# Nanobody design review: the Aquimarina META domain-containing protein

Target, a META domain-containing protein from Aquimarina: MKYSFSITFLALLLLINCNSTSSAKQDKTLTPNQSEPDGTYLVTKLYGEDVSEHKLTIVFDSEKKTISGFSGCNTYSCGYTIEKENISFGLPMYSKMYCAKTDQLEKDFFKALSETQLKNTNKSLLKLSNNTTEAIVAKKEQ

Starting nanobody (VHH), numbered sequentially like the target: EVQLVESGGGLVQAGGSLRLSCVASGINIEKSITAWYRQPPGNERDWVATIVGNFPIYADSVKGRFTVSRDNAKNTLYLQMNSLEPEDTATYYCWDVYKQIWGQGTLVTVSS

Computed backbone of the complex, before any changes:
Amino acid sequence: MKYSFSITFLALLLLINCNSTSSAKQDKTLTPNQSEPDGTYLVTKLYGEDVSEHKLTIVFDSEKKTISGFSGCNTYSCGYTIEKENISFGLPMYSKMYCAKTDQLEKDFFKALSETQLKNTNKSLLKLSNNTTEAIVAKKEQ
Amino acid sequence: EVQLVESGGGLVQAGGSLRLSCVASGINIEKSITAWYRQPPGNERDWVATIVGNFPIYADSVKGRFTVSRDNAKNTLYLQMNSLEPEDTATYYCWDVYKQIWGQGTLVTVSS
């Protein structure tokens, strides 16, 4: 049973390689971009859930090394450090209002930022992850 | 010493316009992140709009009707409110992320 799971996991990795056919399916826009993110991103996925209706935003200011935006109830800002694909976010400063409807959403959003170790960007997408979880997917706004 | 002062509230008929100002002291508004919130009577304070650098972000309920802007020379944040509806009746506050302070608010009443 464990070897079947391991073989399935390896087959899944091979499916990921066939999903590199997905990159051959066209998606040069998903080629990793080593440049620093800049501008406004709208969060579409948070821990795999579609959160587009909640207007979570991440606005990068590469001069100040900060992100900021709307976190579901509050306006927030935090600093970041970045080196190639490695990124780490500091503690957020925010308006500290309580909104019962979005309290858990906001906690999950800040948790996702705090756990981020890696970014993967292209012209249209930002993905923030660690070694086990891609917690944030966001779409660039222009 | 550090403060935000809102002004420009008042009574207006539905469909009308108002422009709110938030004058900052002890805060460089160009280098900060400031936002507009509003508190309808008997309700909690709700987010309205934030401006970061030159990028405004709006709540769905005000998008297309309200415009946030900043005048760096006057150290002032503005909220232009057009096509006002009775549900826009609230005390409007500005807030600064870095100093974590609120203004005292300005009351907007929209009559039907």

The structures and binding effects described here were computed, not measured, and remain predictions however plausible they seem.

## 1. p.Ile57Phe

The first candidate, p.Ile57Phe in the binder's CDR2, ranked worse than the starting design, which remained the reference. Isoleucine had packed against target Thr57, whereas the phenylalanine variant could not be placed with confidence. The ring may have been too bulky, but no reliable contacts were available to confirm this.

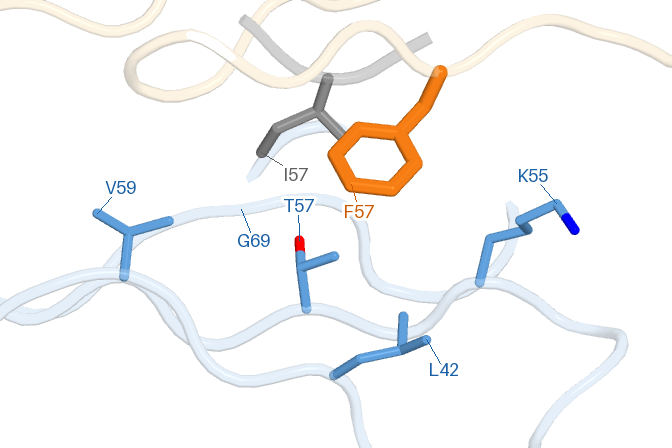
Binder p.Ile57Phe near target Lys55, Thr57 and Val59, with the old side chain gray, the new one orange and target residues blue. In every panel, a dashed line is a polar contact in that particular model; only those that persist from model to model count as bonds in the text.

## 2. p.Ile57Leu

With p.Ile57Leu, predicted binding was essentially unchanged, and the reference stood. Leucine rested on target Thr57 as isoleucine had, suggesting that either aliphatic shape suited this pose.

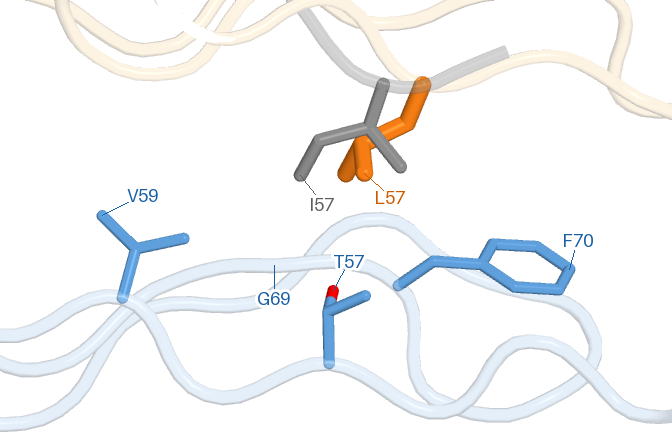
Binder p.Ile57Leu near target Thr57, Val59 and Phe70.

## 3. p.Phe55Trp

The CDR2 substitution p.Phe55Trp gave a predicted gain and became the reference. Phenylalanine had only grazed target Thr40, while tryptophan packed against target Leu42, Thr57 and Glu141, probably burying more nonpolar surface.

Other contacts shifted too. Binder Ile33, Tyr37 and Trp47 gained packing on target Gly69, Ser95 and Cys73, respectively. Binder Lys31 lost its backbone hydrogen bond to target Lys64, and binder Tyr37 lost its hydrogen bonds to target Thr75. The gain may therefore have reflected a wider resettling of the interface.

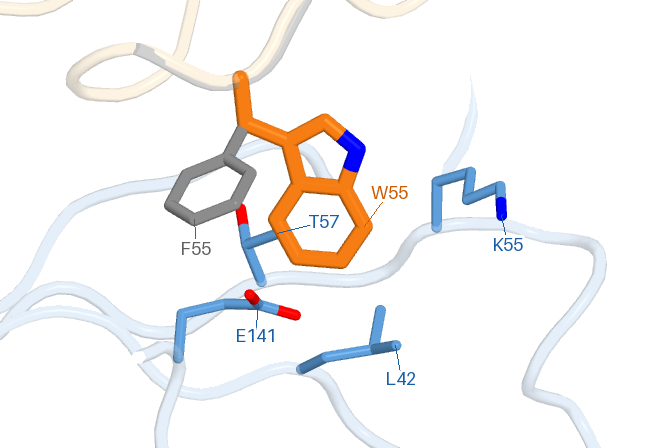
Binder p.Phe55Trp near target Leu42, Thr57 and Glu141, with the old binder laid onto the new pose.

## 4. p.Val97Asn

Predicted affinity increased with p.Val97Asn in CDR3, and this candidate took over as the reference. Valine had lain against target Thr75, Tyr76 and Ser77. Asparagine kept the packing on Thr75 and Tyr76 and added hydrogen bonds to Thr75 and the Tyr76 backbone. Its amide apparently satisfied polar groups on this strand that valine could only cover. Elsewhere, binder Trp95 gained a hydrogen bond to target Thr75, and binder Val52 came to rest on target Thr57.

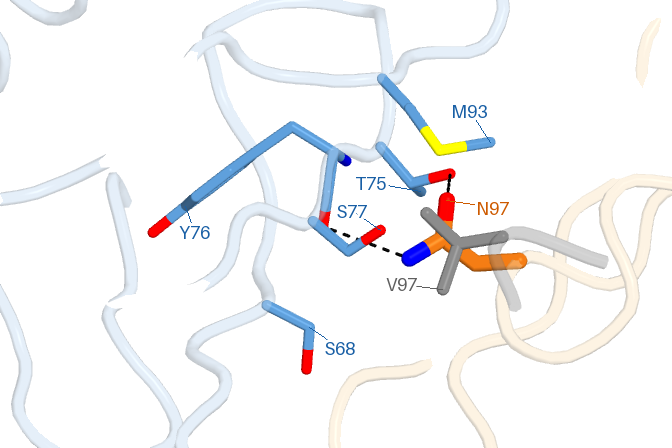
Binder p.Val97Asn near target Thr75, Tyr76 and Ser77.

## 5. p.Asn97Met

The p.Asn97Met candidate was predicted to bind far more weakly, so asparagine stayed. Methionine packed on target Thr75, Tyr76 and Ser77 without the amide's hydrogen bonds, and binder Val52 lost contact with target Thr57. A longer, greasier side chain seemed a poor replacement for polar pairing.

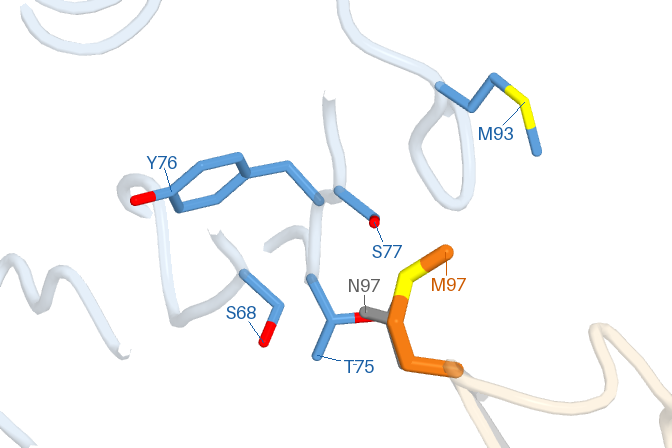
Binder p.Asn97Met near target Thr75, Tyr76 and Ser77.

## 6. p.Gln100Val

A large predicted loss followed p.Gln100Val in CDR3, and the reference kept glutamine. Both side chains packed against target Met93, so the contacts did not explain the result. Valine's short reach, or its branching next to the backbone, may have suited the loop poorly.

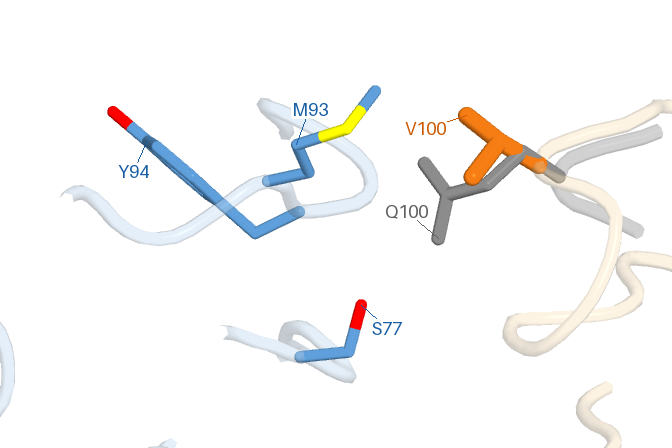
Binder p.Gln100Val near target Met93 and Tyr94.

## 7. p.Thr50Asp

The CDR2 substitution p.Thr50Asp ranked far worse and was dropped. In the reference, threonine packed against target Phe70; the aspartate variant yielded no dependable pose. Burying a carboxylate beside an aromatic ring is generally costly, which offered a possible but unconfirmed explanation.

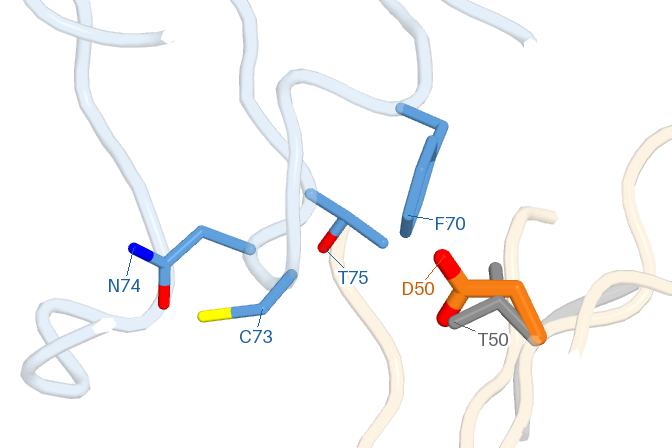
Binder p.Thr50Asp near target Phe70, Cys73 and Thr75, with the variant laid onto the earlier design's pose.

## 8. p.Trp55Asp

Predicted binding was weaker with p.Trp55Asp, leaving the reference as it was. Aspartate gave up tryptophan's packing on target Leu42, Thr57 and Glu141 and brought a negative charge close to that glutamate. Lost nonpolar contact and charge repulsion probably both contributed.

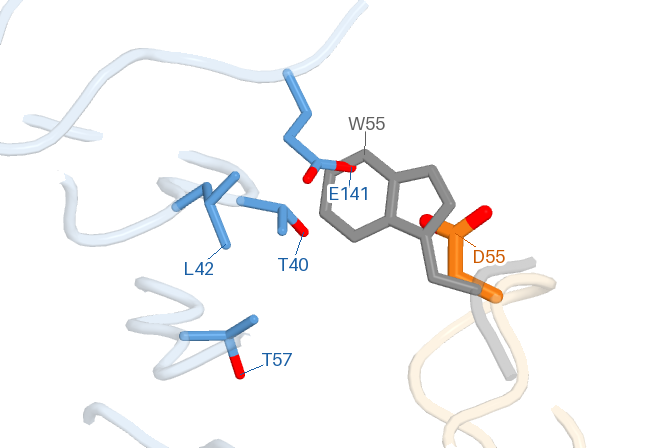
Binder p.Trp55Asp near target Leu42, Thr57 and Glu141.

## 9. p.Trp55Ile

The p.Trp55Ile candidate was predicted to bind more tightly and became the reference, with binder Asn97 carried forward. Isoleucine retained the packing on target Leu42 and Glu141 but not on Thr57. Since isoleucine outranked tryptophan, which had outranked phenylalanine, a nonpolar fit against Leu42 seemed to matter more than size or aromaticity. The contacts alone did not show why isoleucine came out ahead.

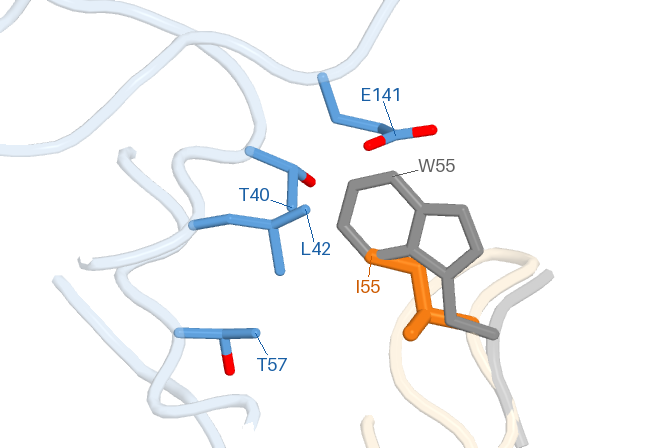
Binder p.Trp55Ile near target Leu42, Thr57 and Glu141.

## 10. p.Ile57Leu

When p.Ile57Leu was tried on the updated reference, predicted affinity decreased, and isoleucine was retained. Binder position 57 now lay against target Lys55 and Phe70, rather than target Thr57 as in candidate 2. Both isomers touched the same partners, so the cause was unclear, though these new surroundings may have been more selective about shape. The earlier tolerance did not carry over.

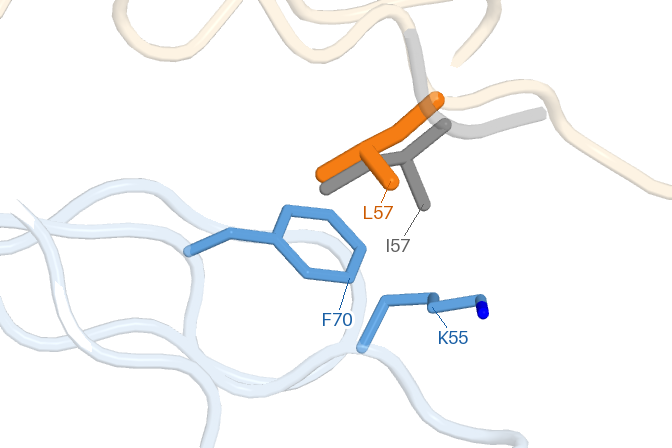
Binder p.Ile57Leu near target Lys55 and Phe70.

## 11. p.Gly53Thr

The CDR2 substitution p.Gly53Thr ranked about level with the reference and was not adopted. Glycine had made no lasting target contact, while threonine reached target Val59. Any benefit from that packing may have been offset by reduced backbone freedom.

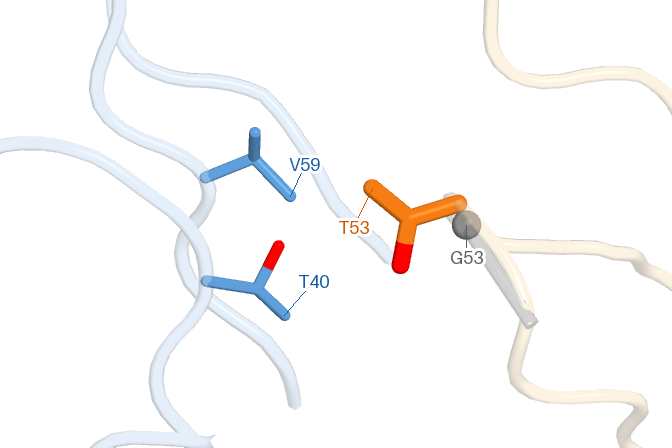
Binder p.Gly53Thr near target Thr40 and Val59.

## 12. p.Gln100Phe

There was no clear predicted gain or loss from p.Gln100Phe, so glutamine remained. Phenylalanine packed on target Met93, as glutamine did. Read alongside the valine result, this suggested that reach or the absence of beta-branching counted for more here than polarity.

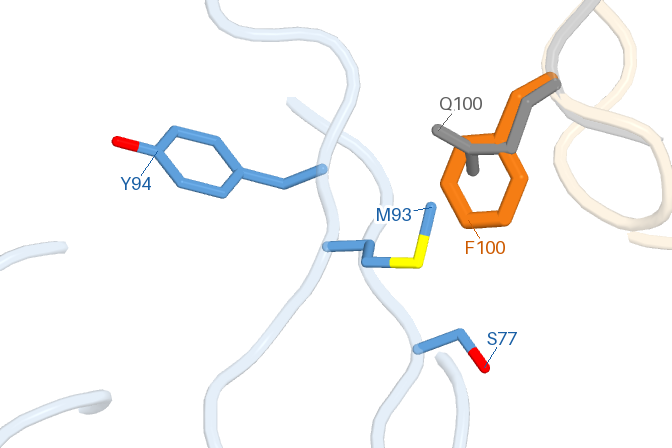
Binder p.Gln100Phe near target Met93 and Tyr94.

## 13. p.Asn54Ser

Predicted affinity held steady with p.Asn54Ser in CDR2, and the reference was kept. Neither side chain engaged the target consistently, so exchanging one small polar group for another probably had little to disturb.

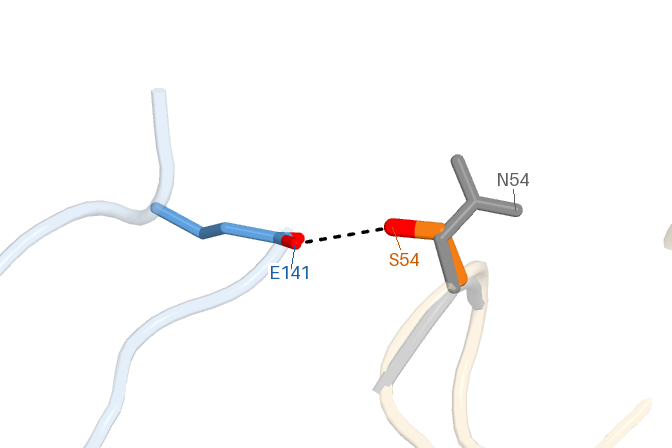
Binder p.Asn54Ser near target Glu141.

## 14. p.Asn97Val

The reversion p.Asn97Val produced a predicted loss and was not carried forward. Valine again packed on target Thr75, Tyr76 and Ser77, giving up asparagine's hydrogen bonds. Binder Tyr98 gained hydrogen bonds to target Thr66 and Ser68, and binder Tyr37 gained packing on target Ser95, but these apparently did not compensate. Asparagine thus outranked valine with either tryptophan or isoleucine at binder position 55.

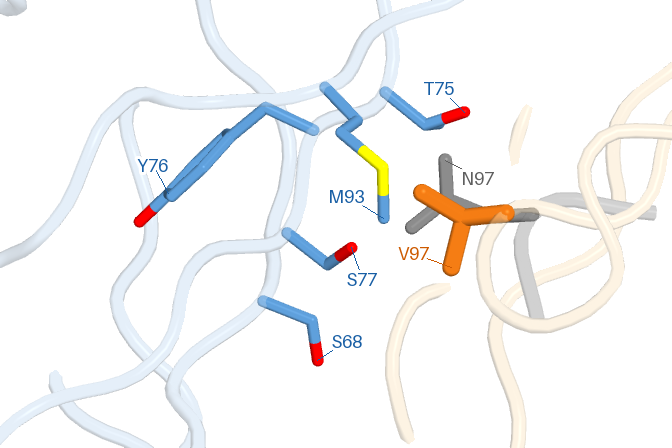
Binder p.Asn97Val near target Thr75, Tyr76 and Ser77.

## 15. p.Tyr98Lys

With p.Tyr98Lys in CDR3, predicted binding stayed about the same, and tyrosine was retained. A hydrogen bond to target Lys64 gave way to a positive charge near that same lysine. This looked unfavorable, but flexible lysines in solvent can avoid each other, which might explain the absence of a clear penalty.

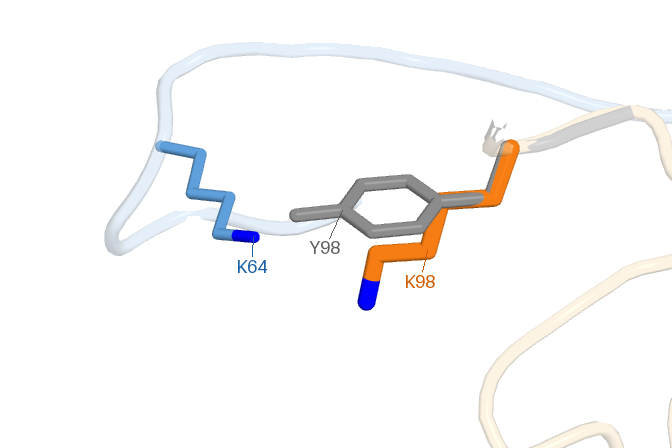
Binder p.Tyr98Lys near target Lys64.

## The final design and what the target wants

The best design was candidate 9, which differed from the start by p.Phe55Ile and p.Val97Asn. It ranked far better than the starting nanobody, and its interface was predicted with confidence.

Final sequence: EVQLVESGGGLVQAGGSLRLSCVASGINIEKSITAWYRQPPGNERDWVATIVGNIPIYADSVKGRFTVSRDNAKNTLYLQMNSLEPEDTATYYCWDNYKQIWGQGTLVTVSS

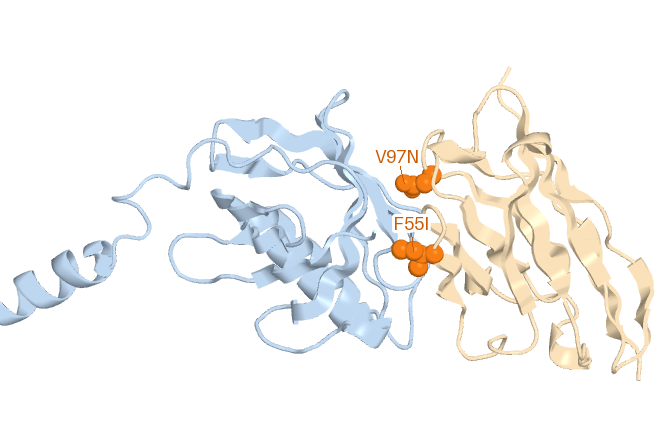
The final complex, with the target pale blue, the binder pale orange and the side chains of binder Ile55 and Asn97 as orange spheres.

The predictions favored polar pairing along the target strand around Thr75. Binder Asn97 hydrogen-bonded to target Thr75 and the Tyr76 backbone, with binder Trp95 also bonding to Thr75. In CDR2 they favored compact, uncharged side chains: binder Ile55 against target Leu42 and Glu141, binder Ile57 against target Lys55 and Phe70, and binder Thr50 against that same Phe70. Over target Met93, either glutamine or phenylalanine served at binder position 100.

The framework also carried much of the modelled interface, although it was never varied. Binder Tyr37, Arg45 and Trp102 packed on target Met97, and Tyr37 hydrogen-bonded to target Ser95 and the Cys73 backbone. Binder Trp47 covered target Phe70 and Cys73, while binder Asp60 formed a salt bridge with target Lys101.

Binder positions 53, 54 and 98 tolerated the changes tried without a predicted gain. The predictions argued against aspartate at binder position 50 or 55, phenylalanine or (in the final setting) leucine at 57, valine at 100, and nonpolar replacements for Asn97.